# Substitutions in a minibinder against a Vibrio thiol:disulfide interchange protein

The target was a thiol:disulfide interchange protein from Vibrio, or possibly one domain of it, and the binder was a 66-residue minibinder.

Target sequence: MSVLRRMTLLALPFFAAASFANVSSETQINKAELAERFAKLGLQVTDVVPADIKGLVEVQTNGGVLFASPDGEYFIAGSLYQLDDKGGYQDVIAQRQAPINAAKIDAMKDSVIEFKADNEKYVVTVFTDITCGYCVKLHRELQDYNDLGITVRYMAFPRQGPVGDVADQMASIWCADDPQAAMHDGKVNRKFPAKGDHFAQCQDTIQKHYMLGRELGISGTPAIFLPNGEMVGGYVPAEKLLQRLEQK

Starting design: SITPAIQLGIYIQLILNNGGKPPFPEDDDDSEDGRLRRRLRREAEEMARKYPPEFARFMAQNLLQQ

Backbone model:
């Protein structure tokens, strides 16, 4: 009985010591240490999770994601693309974010300026600045989008900010009796309606649209959002936009 | 309700989208607000030069989420 008791006790300490040492040395994501390192660059880390690339972490912030080594010594600012087996690729973070973006855009659908297609097949949302050259080009071609069954909903994104002359011009358009005609006149002729009785409410609308555009990560105009919430960056001609909308 | 952080983020985006040059004139207003805007413009120009372009855009996005 005493020999069995001594052999059992000796075996247990050896296994336990080896297991704990190996686990403690491998891979702990220290969110607090990573947050402190990026705070020195003025960044507020909201979470740290494993990245889709093995060996990296995804460092989440209010303004987007970075990828980093788990110890925070190295970081990558950029997009992560996943290759498929047919020569295509997808932006991993943007694809994950798309349905969330679609829900946020849908929540503001009652305050858009809509140019509806007669035989509507698709609805896109275009964040626009009344003074942007490519925004004006898109608008001059609006009938081409509608002819292909693409309804265009405008949301405001004055590039110089939600307050100022451009934002006020856009608020005047949103408050016009005929916002579609006012939008055309503003973009094409640089003529803006008088401030309406509800001008302050439309200033609030422009500010809300601008705040959504920031939240969606828009860095320029036009910014085109598909029904699934995916952003197709910049100006896209109607036929190319239709090709993109018909891809699954 | 634009904060200085948001205004800085806007200036950085405008500068980066214009090849590193501000697409707006220097503010000559000597009021407290005018002096603030001039300081933010200089800071945005410095940030657009200091950081690689992709990281400068990331920093601007972060400021805009303040």

The site had two parts. In one, target Leu41, Leu43, Leu66, Phe75 and Ala77 formed a hydrophobic patch beside the segment from Thr61 to Val65. The other comprised the loop from Arg159 to Val163, the helix bearing Met211 and Arg214, and nearby Ser219. The binder's third helix covered the patch and reached Arg214, while its first helix faced the loop and Ser219.

All structures and binding effects came from computational prediction and are plausible estimates, not measurements. Each design made one substitution in the current lead, the best binder up to that point, and was compared with it.

## 1. Phenylalanine 55 to leucine

Changing phenylalanine 55 to leucine, in the third helix, gave a predicted gain. The ring had lain against target Leu41, Leu43, Leu66, Phe75 and Ala77, whereas leucine touched only Phe75, and binder Met59 now reached target Leu41. The smaller residue may have let the helix settle more comfortably on the patch. This design became the current lead.

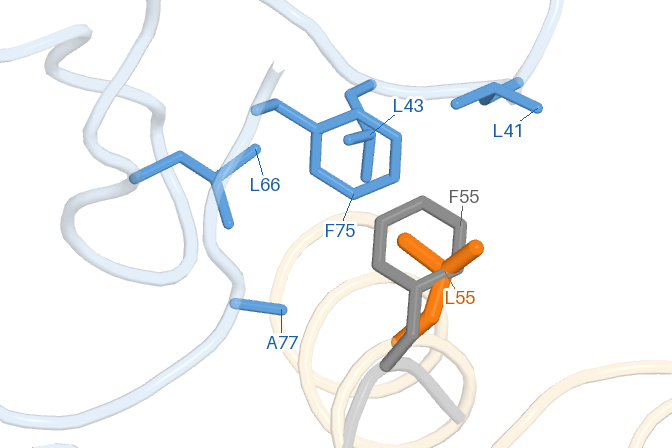
Phenylalanine 55 to leucine, with the old side chain in gray, the new one in orange, and target Leu41, Leu43, Leu66, Phe75 and Ala77 in blue. Dashes in these pictures mark polar contacts in a single prediction; a bond that most other predictions lack is treated as absent in the text.

## 2. Phenylalanine 58 to isoleucine

One turn along the helix, changing phenylalanine 58 to isoleucine made predicted binding stronger. Phenylalanine had contacted target Leu43, Gly64, Val65 and Leu66, of which isoleucine kept Leu66. The first helix also changed partners: binder Gln13 left target Ser219 to hydrogen-bond with Arg214, and binder Ile10 and Leu14 lost some contact with the target loop. A compact side chain possibly fitted better against the target strand. The substitution was carried forward.

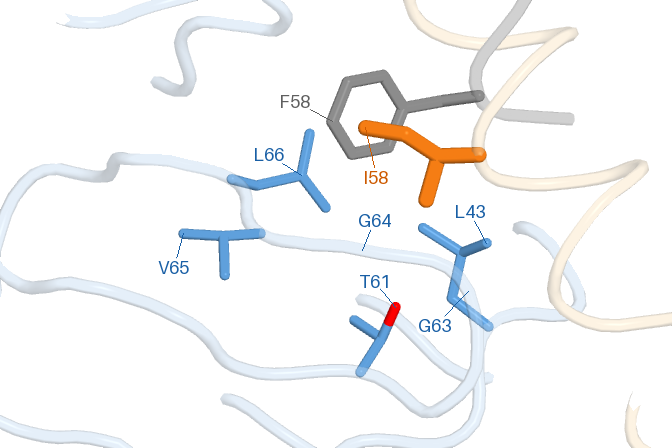
Phenylalanine 58 to isoleucine, with target Leu43, Gly64, Val65 and Leu66.

## 3. Isoleucine 58 to asparagine

The substitution of isoleucine 58 to asparagine caused a large predicted loss. Isoleucine had rested on target Leu66, but the new design could not be placed reliably on the target, so its contacts were unknown. An amide is costly to bury without hydrogen-bond partners and probably suited this hydrophobic surface poorly. The current lead kept Ile58.

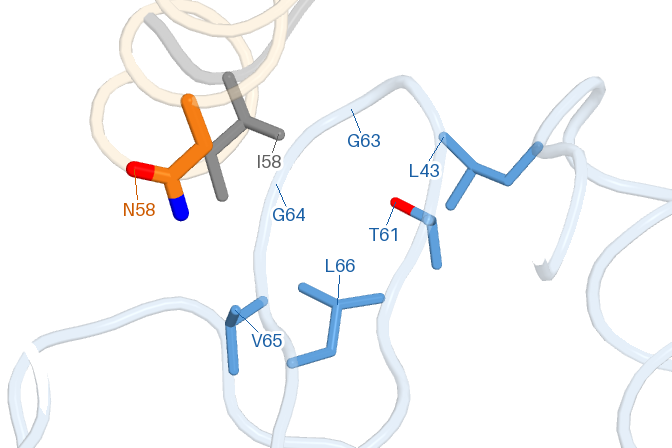
Isoleucine 58 to asparagine, with target Leu43, Gly64, Val65 and Leu66.

## 4. Asparagine 17 to aspartate

In the first helix, changing asparagine 17 to aspartate produced a large predicted gain. Both residues touched target Ser219, but aspartate also formed a salt bridge with target Arg214. As the two side chains are nearly the same shape, charge was the likely cause. Binder Leu64 also gained contact with target Met211, while binder Arg57 came close to Arg214, a repulsion that was apparently outweighed. Asp17 entered the current lead.

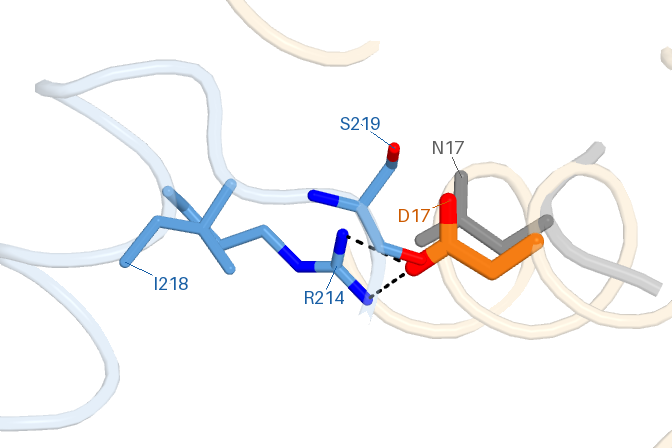
Asparagine 17 to aspartate, with target Arg214, Ile218 and Ser219.

## 5. Glutamine 13 to phenylalanine

With the change of glutamine 13 to phenylalanine, one turn from binder Asp17, predicted binding was stronger. Old and new side chains both lay against target Arg214. Elsewhere, binder Ile58 gained contact with target Gly63, and binder Ile10 lost it with target Tyr210. An aromatic face can interact favorably with arginine, which may account for the gain. The substitution was retained.

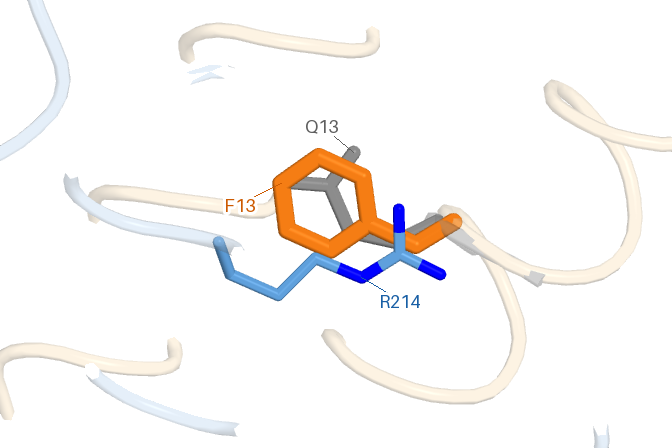
Glutamine 13 to phenylalanine, with target Arg214.

## 6. Aspartate 17 to leucine

Changing aspartate 17 to leucine left predicted binding much weaker. Leucine still touched target Ser219, but the salt bridge to Arg214 was gone. Although binder Arg57 no longer sat near that arginine, this relief did not compensate, suggesting that the value of Asp17 lay in its carboxylate. The current lead was unchanged.

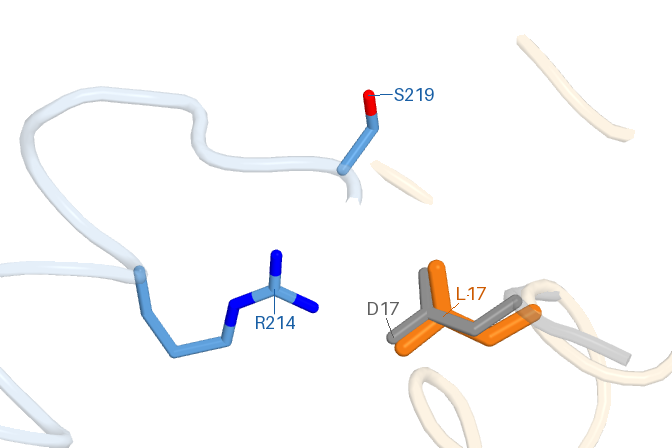
Aspartate 17 to leucine, with target Arg214 and Ser219.

## 7. Leucine 14 to proline

The substitution of leucine 14 to proline, within the first helix, brought a predicted loss. Proline preserved the contact with target Gln160, and the backbone of binder Pro23 gained a hydrogen bond to that residue, so the contacts did not explain the result. Proline lacks a backbone amide hydrogen and may have distorted the helix. Leu14 stayed.

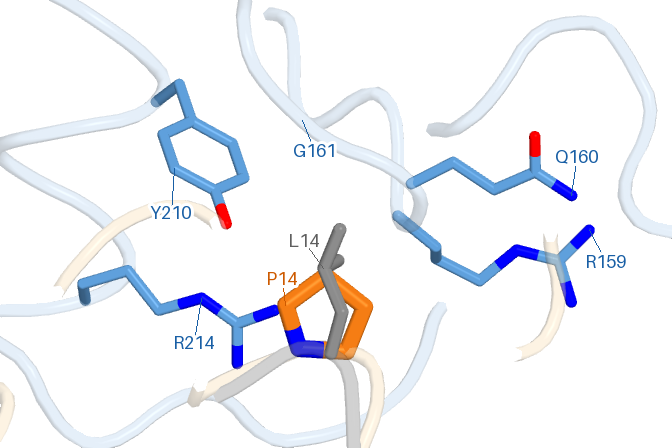
Leucine 14 to proline, with target Arg159, Gln160, Gly161, Tyr210 and Arg214.

## 8. Asparagine 62 to histidine

In the binder's third helix, changing asparagine 62 to histidine left predicted binding about the same. The asparagine had touched target Leu43 and Asn62 and hydrogen-bonded to Thr61 and the Gln44 backbone. Histidine engaged only target Asn62, now with a hydrogen bond, and binder Met59 lost contact with target Leu43. The new bond may have offset these losses. The design was not adopted.

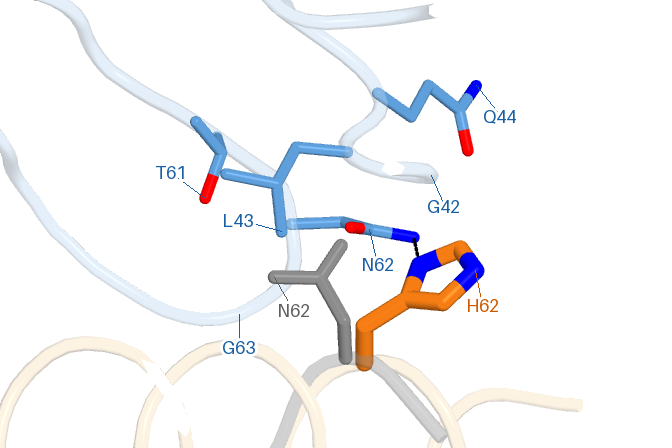
Binder asparagine 62 to histidine, with target Leu43, Gln44, Thr61 and Asn62.

## 9. Methionine 59 to tryptophan

Changing methionine 59 to tryptophan, also in the third helix, made predicted binding weaker. Tryptophan kept methionine's contact with target Leu43 and added a hydrogen bond to the Gly42 backbone. However, binder Ile58 and Asn62 both parted from Leu43, and the latter lost its hydrogen bond to target Gln44. The bulky indole seemed to crowd out its neighbors. The current lead retained Met59.

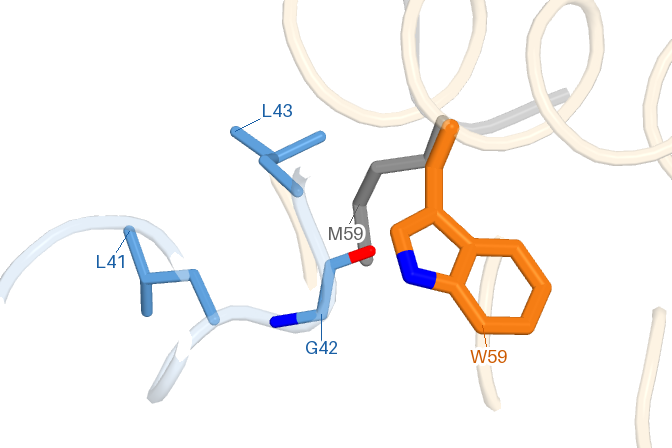
Methionine 59 to tryptophan, with target Leu41, Gly42 and Leu43.

## 10. Isoleucine 58 to valine

The substitution of isoleucine 58 to valine was predicted to be neutral. In the current lead, isoleucine touched target Leu43, Gly63, Gly64 and Leu66. Valine kept Leu43 and Gly63, while binder Asn62 lost its hydrogen bond to target Thr61. A shorter side chain with the same branching at the beta carbon appeared sufficient, but Ile58 remained.

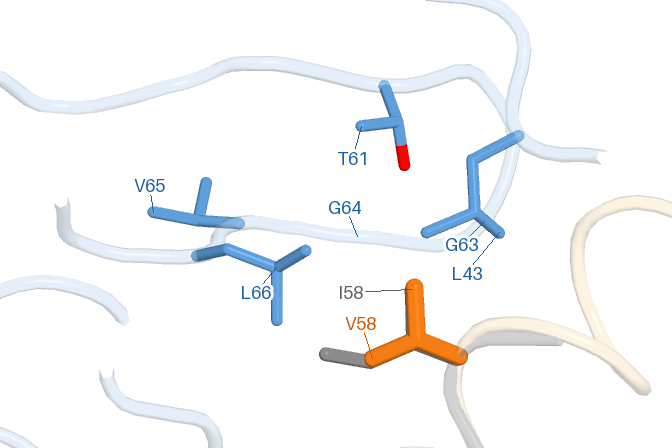
Isoleucine 58 to valine, with target Leu43, Gly63, Gly64 and Leu66.

## 11. Asparagine 62 to serine

Changing binder asparagine 62 to serine had little effect on predicted binding. Serine gave up the contacts with target Leu43, Gln44 and Thr61 and, like histidine, hydrogen-bonded to target Asn62. The position thus seemed to accept polar residues of quite different sizes, perhaps because alternative partners lay within reach. The current lead stood.

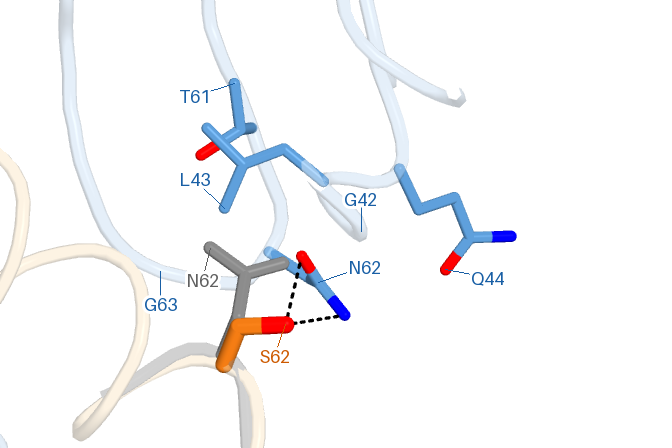
Binder asparagine 62 to serine, with target Leu43, Gln44, Thr61 and Asn62.

## 12. Isoleucine 2 to phenylalanine

In the binder's N-terminal loop, changing isoleucine 2 to phenylalanine gave neither a predicted gain nor a loss. Isoleucine had touched target Pro162, and the ring extended to Val163 and Gln207 as well. Added contact from a potentially mobile chain end may have been worth little. The substitution was not carried forward.

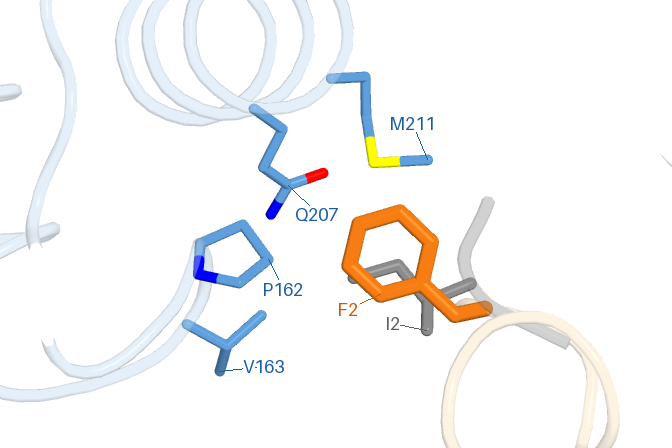
Isoleucine 2 to phenylalanine, with target Pro162, Val163, Gln207 and Met211.

## 13. Aspartate 17 to asparagine

Returning aspartate 17 to asparagine, now alongside Phe13, resulted in a predicted loss. The salt bridge gave way to hydrogen bonds with target Arg214 and the Ser219 backbone. The loss was smaller than with leucine, consistent with a neutral amide recovering part of what the carboxylate provided. Asp17 was kept.

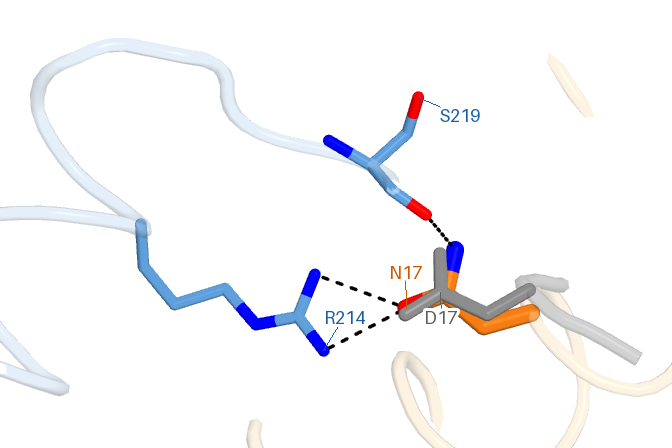
Aspartate 17 to asparagine, with target Arg214 and Ser219.

## 14. Isoleucine 58 to threonine

After the change of isoleucine 58 to threonine, predicted binding was essentially unchanged. Threonine lost target Gly64 but still met Leu43, Gly63 and Leu66. Polarity alone therefore could not explain the result with asparagine here; the beta branch and methyl group that threonine shares with valine and isoleucine probably mattered. Ile58 stayed in the current lead.

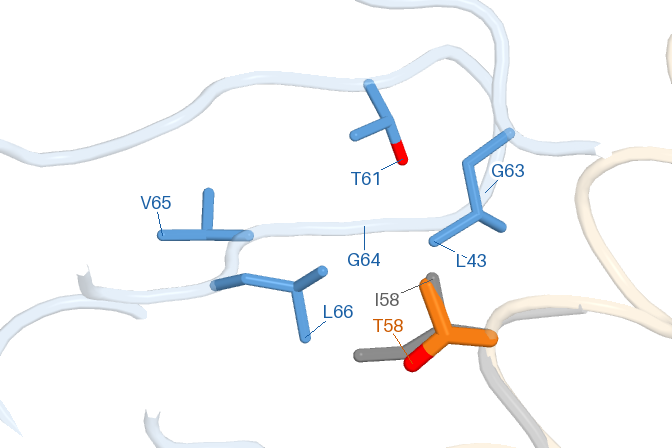
Isoleucine 58 to threonine, with target Leu43, Gly63, Gly64 and Leu66.

## 15. Glutamate 54 to aspartate

Shortening glutamate 54 to aspartate, in the third helix, made no appreciable difference to predicted binding. Both touched target Ala77, and aspartate also reached Gly78, while binder Ile58 lost contact with target Gly63. Neither acid formed a salt bridge with the target, which may be why length mattered little. Glu54 was retained.

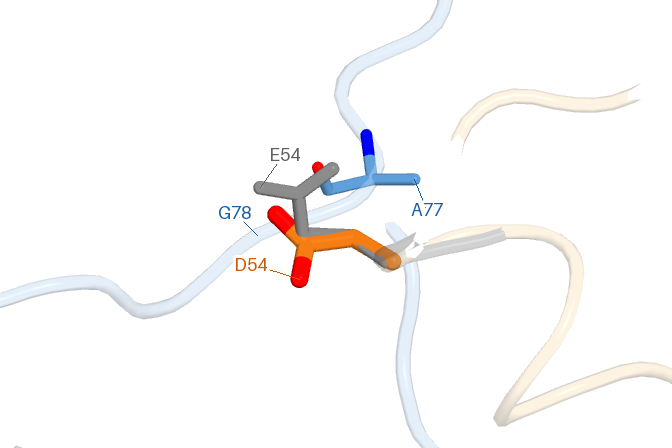
Glutamate 54 to aspartate, with target Ala77 and Gly78.

## 16. Tyrosine 51 to phenylalanine

Changing tyrosine 51 to phenylalanine, in the loop before the third helix, left predicted binding much as it was. Either ring only grazed target Leu41, so the hydroxyl group presumably contributed little to the interface. The current lead was not replaced.

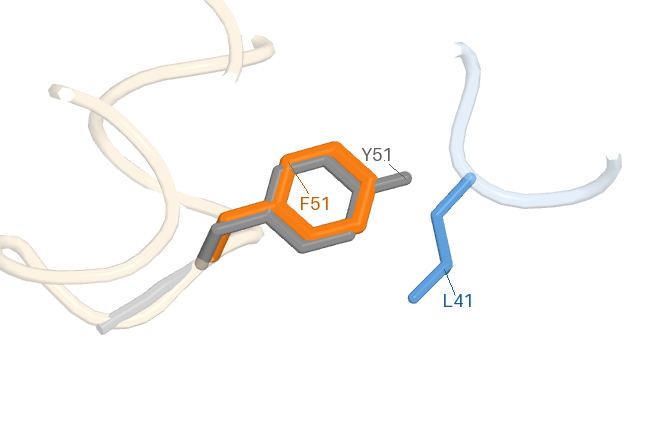
Tyrosine 51 to phenylalanine, with target Leu41.

## The final design and what the predictions favored

The best design overall was design 5, which combined Phe13, Asp17, Leu55 and Ile58. Its predicted binding was much stronger than that of the starting design, and its interface was modelled with confidence.

Final design: SITPAIQLGIYIFLILDNGGKPPFPEDDDDSEDGRLRRRLRREAEEMARKYPPELARIMAQNLLQQ

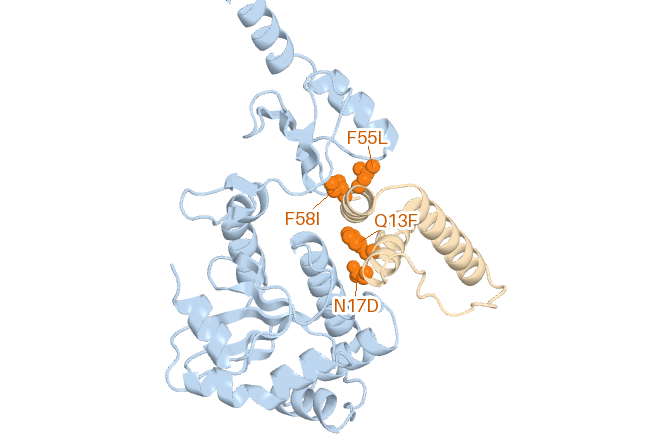
The final complex, with the target in pale blue, the binder in pale orange and the side chains that differ from the start as orange spheres.

The predictions favored a binder that engaged target Arg214 from the first helix, with a carboxylate at position 17 and an aromatic ring at position 13. On the hydrophobic patch they favored moderately sized residues from the third helix: leucine at 55 against target Phe75, methionine at 59 against Leu43, and a beta-branched isoleucine, valine or threonine at 58 against Leu43 and Gly63. Binder position 62 accepted each polar residue tried, and positions 2, 51 and 54 were indifferent to the single substitution made at each. The predictions disfavored removing the charge at 17, putting proline in the helix at 14, placing asparagine at 58, and using bulky aromatic residues at 55, 58 or 59, even where these touched more of the target.